Interviewer: Which surface does this 70-residue minibinder cover on its target, a CopG family transcriptional regulator from Legionellaceae?

The target: MPRVTITLPNALYAKLIKYAGDNDDSLSYTITKMTEIGLMVTEKSQEYQSAEDQFSEIEKHCFKLMIQMNALLKNIASKQMDYGQEEFKKLMDLSINKYQELMGIAPEEL

The starting binder: DKLSPEEILKESYRIAREGPEKVDEAARFFAENLKKYADELDPRVKKAFLRTFLMALELAKEGGFLHLLQ

Modelled complex:
């Protein structure tokens, strides 16, 4: 495993030290993990940007509508019905079952 | 002539606002019209859109908020 020396901006170093401490990890491991994630995100972002450039106007509209529905879900479930983690799991399971009924296809895990 | 995603959602909400007994009909309307987009929507987008709607519909039914769907 090669050894390298790097210079970090003070603000970034402080965040990495805090993150390492919060997770009971070494700084070296934390940097390695964040770099791996960053590389995966960069690779996915390039794939995502390419796919997004090809998104139809209909698909873009569906994303906007889903954002609106998700905001409504959070407001109603949390503020009006006091839903916790267990209640959301039940809601998700019901929606998956109904999806399978309507489409005749097993849904992928989200 | 296919309904747009917004038209599908609005009409499905209108059906559901008629009462809890119409929730299944609203869900079926949404799904049937969404199926017409087989080659125009990525299957994962279609799945997410339908599942999000089904969650919102069930939550509004259980909470008694069907009349607020718009």
């Amino acid at each position: 495993m090669p050894r390298v020396t790097i210079t970090l901006p003070n603000a970034l170093y402080a965040k990495l030290i805090k993150y390492a401490g919060d997770n009971d990890d070494s700084l070296s491991y934390t940097i390695t993990k964040m770099t791996e994630i960053g590389l995966m995100v960069t690779e996915k972002s390039q794939e995502y940007q390419s796919a997004e450039d090809q998104f139809s106007e209909i698909e873009k509209h569906c994303f906007k509508l889903m954002i609106q529905m998700n905001a409504l879900l959070k407001n109603i479930a949390s503020k009006q019905m006091d839903y916790g983690q267990e209640e959301f799991k039940k809601l998700m399971d019901l929606s998956i079952n109904k999806y399978q009924e309507l489409m005749g296809i097993a849904p992928e895990e989200l | 002539d296919k309904l747009s995603p917004e038209e599908i959602l609005k009409e499905s909400y209108r059906i559901a606002r008629e009462g809890p007994e119409k929730v299944d009909e609203a869900a079926r309307f949404f799904a049937e019209n969404l199926k017409k987009y087989a080659d125009e929507l990525d299957p994962r987008v279609k799945k997410a859109f339908l599942r999000t709607f089904l969650m919102a519909l069930e939550l509004a039914k259980e909470g008694g908020f069907l009349h607020l769907l718009q």

Designer: It covers a largely hydrophobic surface on two helical stretches of the target, roughly I58 to K79 and L91 to M103, mainly with its third helix. All structures and effects of sequence changes here are computed predictions, not measurements. Each variant is made from the best design so far, the reference, and compared with it.

Interviewer: What does F49S do to the binder?

Designer: It is expected to make a weaker binder. F49, in helix 3, lies against target C62, L65, M66 and M69. Serine probably cannot fill that nonpolar patch, though the variant's pose is too uncertain to tell.

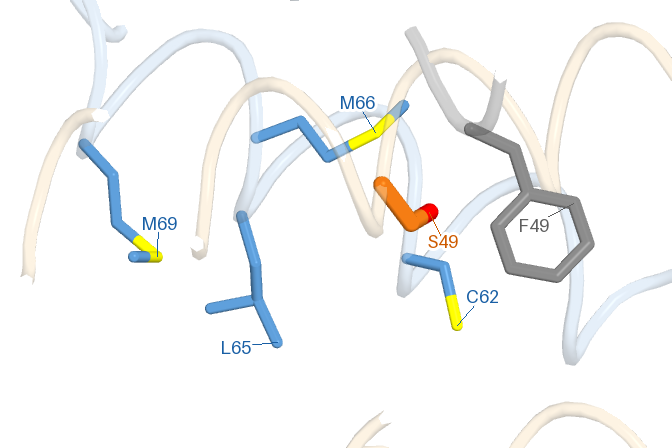
F49S, with the old side chain in gray, the new in orange and target C62, L65, M66 and M69 in blue. Each close-up shows one of several predicted models, with close polar atoms joined by dashes; the discussion ignores those that don't recur across predictions.

Interviewer: And E40R, in the loop before helix 3?

Designer: This too is expected to be a weaker binder. The glutamate only grazes target S56, I58 and E59, and the variant cannot be placed reliably, so the cause is unclear.

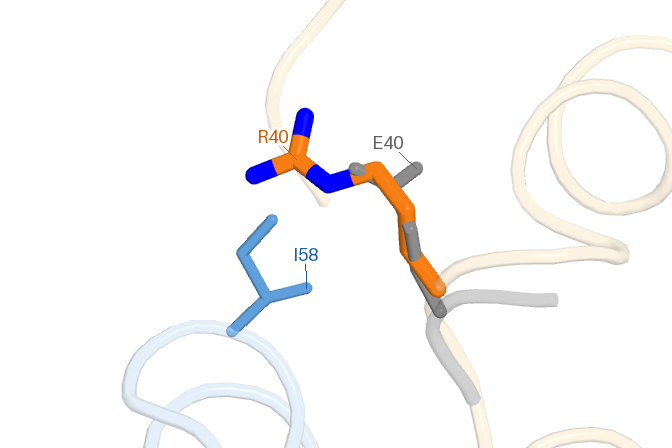
E40R beside target I58.

Interviewer: What about R44K?

Designer: Predicted binding is about the same. Neither side chain holds a lasting target contact from this spot in helix 3. Binder E62 loses its hydrogen bond to target Y83, apparently at little cost.

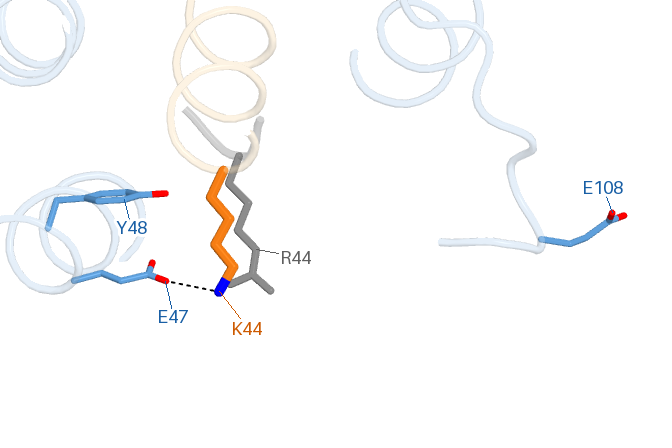
R44K with target E47, Y48 and E108.

Interviewer: How does A56V fare?

Designer: It is expected to be a stronger binder and becomes the reference. In helix 3, alanine reaches only target L73, while valine also meets M69 and L72. Its branched side chain probably fills spare hydrophobic space, and the gain comes despite losing the hydrogen bond from binder E62 to target Y83.

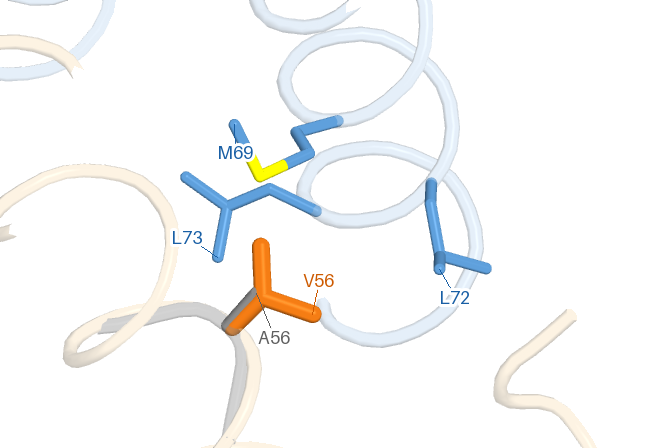
A56V with target M69, L72 and L73, the old binder overlaid on the new pose.

Interviewer: What happens with L54S, on the same helix?

Designer: A much weaker binder is expected. Leucine rests against target K98, Y99 and L102, whereas serine only skims the area, and binder R51 also loses target Y99. A small polar group likely leaves this surface poorly covered.

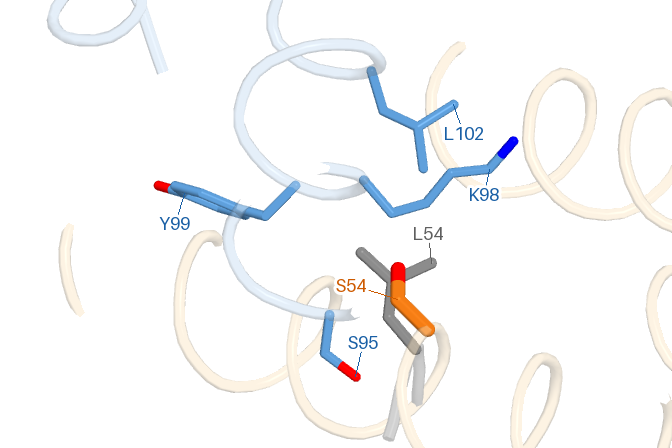
L54S facing target S95, K98, Y99 and L102.

Interviewer: And F65Y, in the loop after it?

Designer: This variant is expected to be a stronger binder, so the change is carried forward. Both rings lie on target I76 and K79. The added hydroxyl may suit a partly exposed edge, but the contacts do not explain the gain.

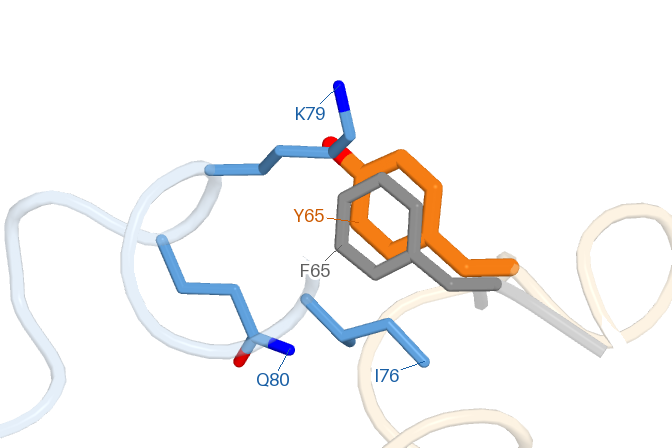
F65Y near target I76, K79 and Q80.

Interviewer: What does A27L do in helix 2?

Designer: It is expected to give a weaker binder. Like alanine, leucine only brushes target K98 and L102. Neighboring binder R28 loses target L102 and its salt bridge to E101, while binder R44 and A48 gain contacts elsewhere. The bulk may shift how the binder sits.

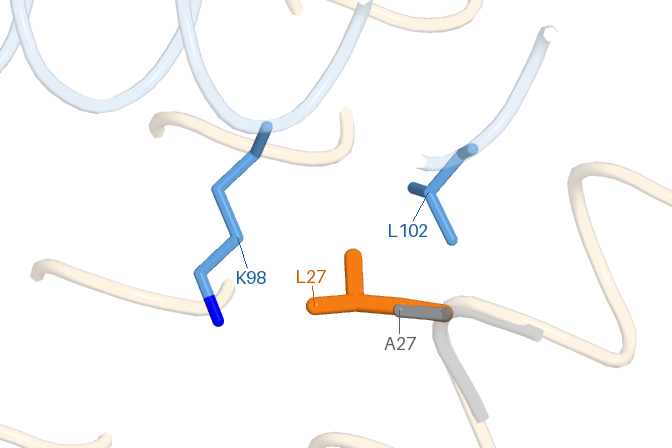
A27L beside target K98 and L102.

Interviewer: How about E6Y, in helix 1?

Designer: Expected binding is essentially unchanged, and the reference stays. Glutamate touches target H61 and L65; tyrosine keeps only L65, so the ring appears to add nothing useful.

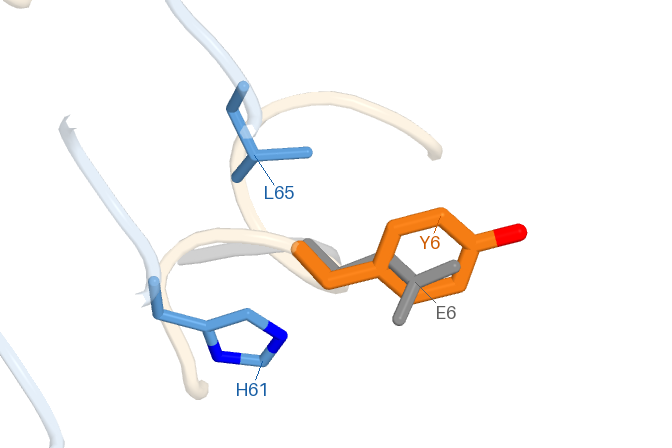
E6Y with target H61 and L65.

Interviewer: And A27Y?

Designer: That is expected to be a weaker binder. Tyrosine does settle against target K98 and L102, but binder R51 loses target I96 and Y99. As with leucine, a larger residue here seems to disturb contacts elsewhere.

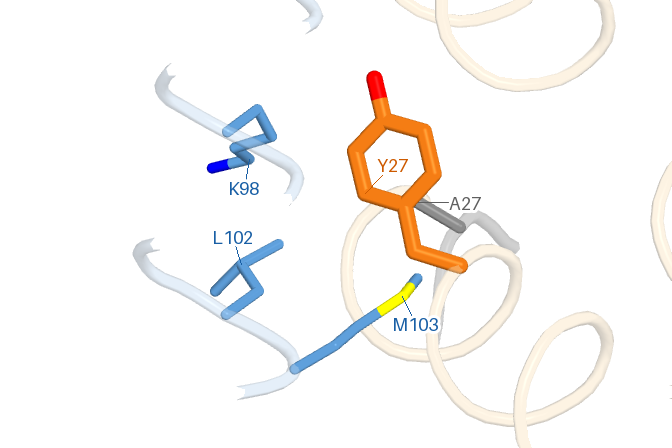
A27Y with target K98, L102 and M103.

Interviewer: What comes of R51V, in helix 3?

Designer: A stronger binder is expected, and this is the new reference. Valine keeps the contacts with target I96 and Y99, and binder M55 gains a backbone hydrogen bond to target S95. A compact, uncharged side chain may let the helix seat better, even though binder E6 loses target H61, and binder R28 loses target E101 and L102.

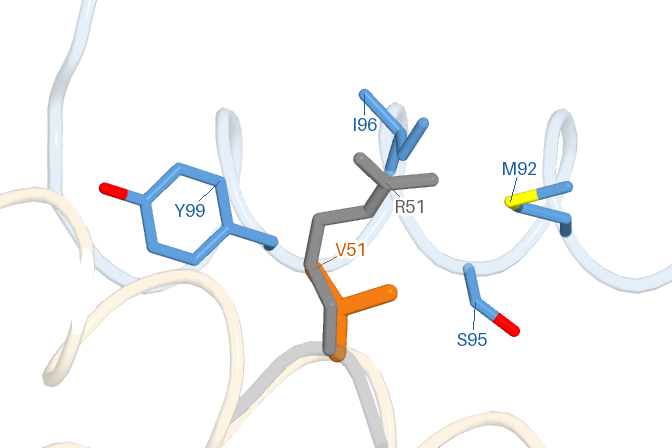
R51V among target M92, S95, I96 and Y99.

Interviewer: What about reversing a charge with R28E?

Designer: Predicted binding holds level, so the change is not kept. In this reference, the helix 2 position only grazes target L102 with either charge.

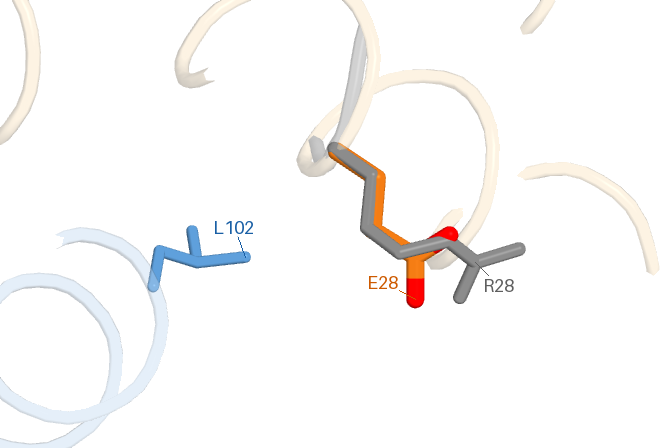
R28E beside target L102.

Interviewer: And V51Y?

Designer: It is expected to be a much weaker binder. Tyrosine meets target S95 and I96 but gives up Y99. Binder L54 and M55 lose their links to target S95, including the hydrogen bond, and new contacts elsewhere do not compensate. The ring is probably too bulky for a site that accepts valine or a flexible arginine.

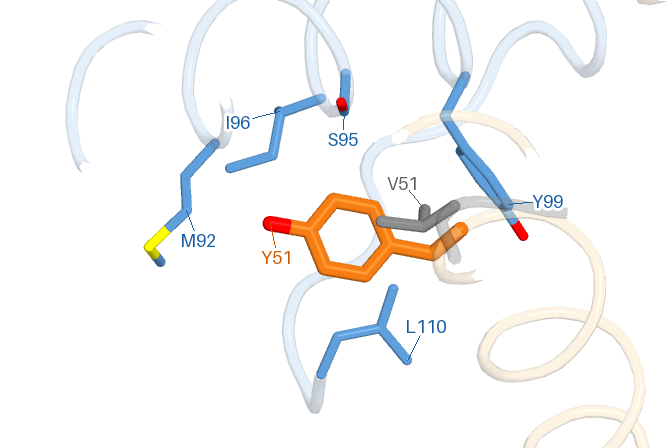
V51Y with target M92, S95, I96, Y99 and L110.

Interviewer: What does E6Q do?

Designer: It is expected to bind about as well as the reference. Glutamate rests on target L65, while glutamine only brushes H61 and L65. Neither the charge nor that contact seems important.

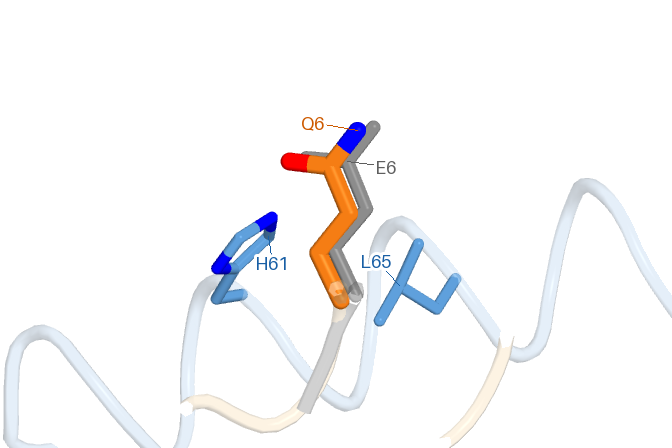
E6Q near target H61 and L65.

Interviewer: How does L68W fare, in the binder's tail?

Designer: A comparable binder is expected, so leucine stays. It touches only target K79, whereas tryptophan also spreads over L72, N75 and I76. The contacts do not reveal why the wider coverage brings no benefit.

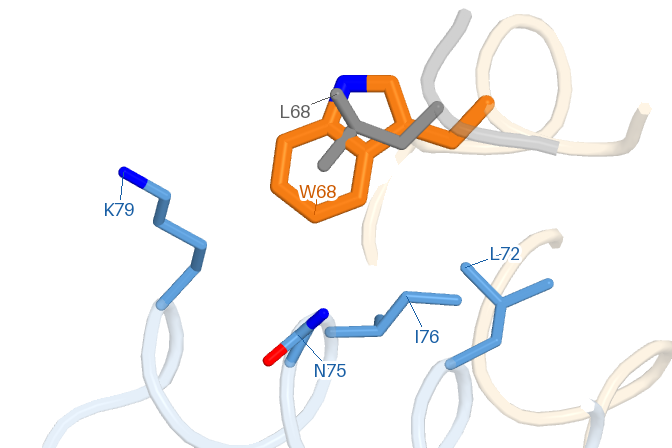
L68W with target L72, N75, I76 and K79.

Interviewer: And P5S, at the start of helix 1?

Designer: Predicted binding is again similar, and proline stays. It sits against target I58 and C62, which serine meets only lightly, and binder E6 loses target L65. This edge of the interface appears tolerant.

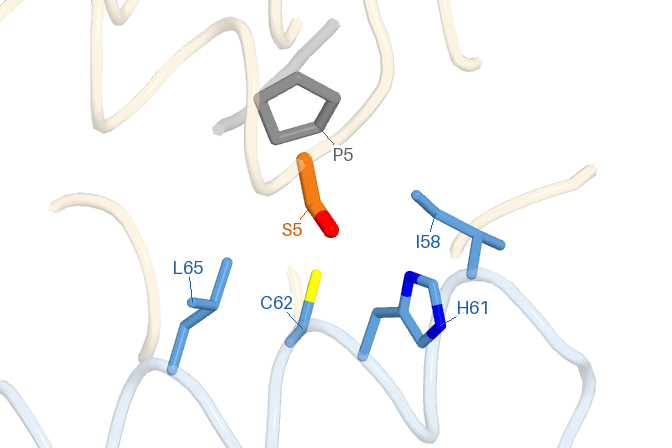
P5S with target I58, H61, C62 and L65.

Interviewer: What about A60G, in helix 3?

Designer: The variant is expected to be a weaker binder. Alanine's light touch on target I76 disappears. Binder V56 loses target L72 and binder Y65 loses target K79, although contacts form with target M81. Glycine may loosen the helix and unsettle its neighbors.

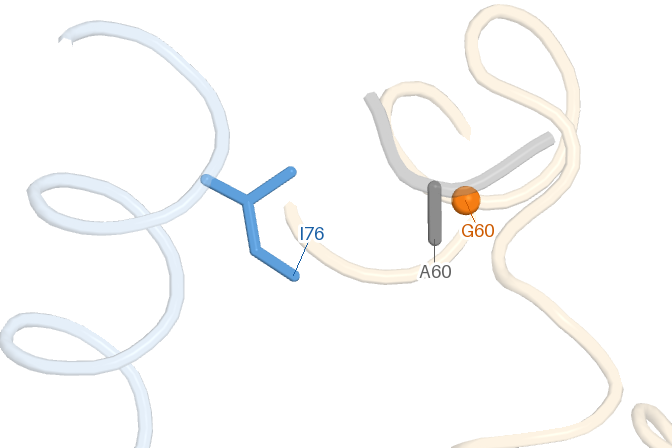
A60G beside target I76.

Interviewer: And A60E?

Designer: Here a much weaker binder is expected. Glutamate finds no stable partner on the target, and nearby contacts rearrange: binder L59 trades target A77 for L91, and binder Y65 trades target K79 for Q80. Taken with glycine, this suggests the position suits a small, nonpolar, helix-favoring residue.

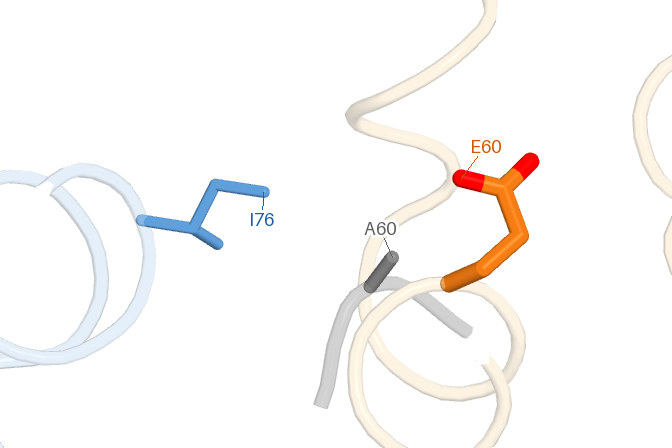
A60E beside target I76.

Interviewer: Which design comes out best overall?

Designer: The one carrying A56V, F65Y and R51V. It is expected to be a much stronger binder than the start, and its interface is predicted with confidence.

Its sequence: DKLSPEEILKESYRIAREGPEKVDEAARFFAENLKKYADELDPRVKKAFLVTFLMVLELAKEGGYLHLLQ

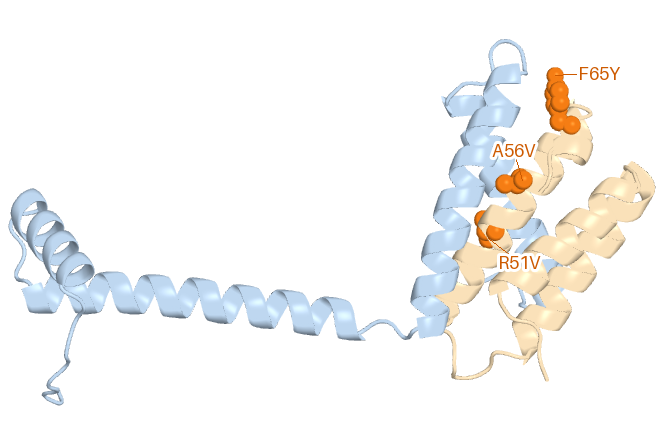
The final complex, with the target in pale blue, the binder in pale orange and the side chains changed by R51V, A56V and F65Y as orange spheres.

Interviewer: So what does this target want from a binder?

Designer: The predictions favor a hydrophobic face on helix 3, with side chains sized to each site. Large nonpolar residues suit binder position 49, against target C62, L65, M66 and M69, and position 54, against target K98, Y99 and L102. Compact valines suit position 51, on target I96 and Y99, and position 56, on target M69, L72 and L73. Binder M55 and L59 extend that face, though no variant tests them. Beyond the helix, tyrosine is preferred to phenylalanine at position 65, over target I76 and K79.

They also favor keeping alanine at binder positions 27 and 60, although both hardly reach the target. They disfavor serine at 49 or 54, tyrosine at 51, arginine at 40, bulk at 27, and glycine or glutamate at 60. The changes tried at 5, 6, 28, 44 and 68 make little difference, so a close fit along helix 3 appears to matter more than extra contact at the edges.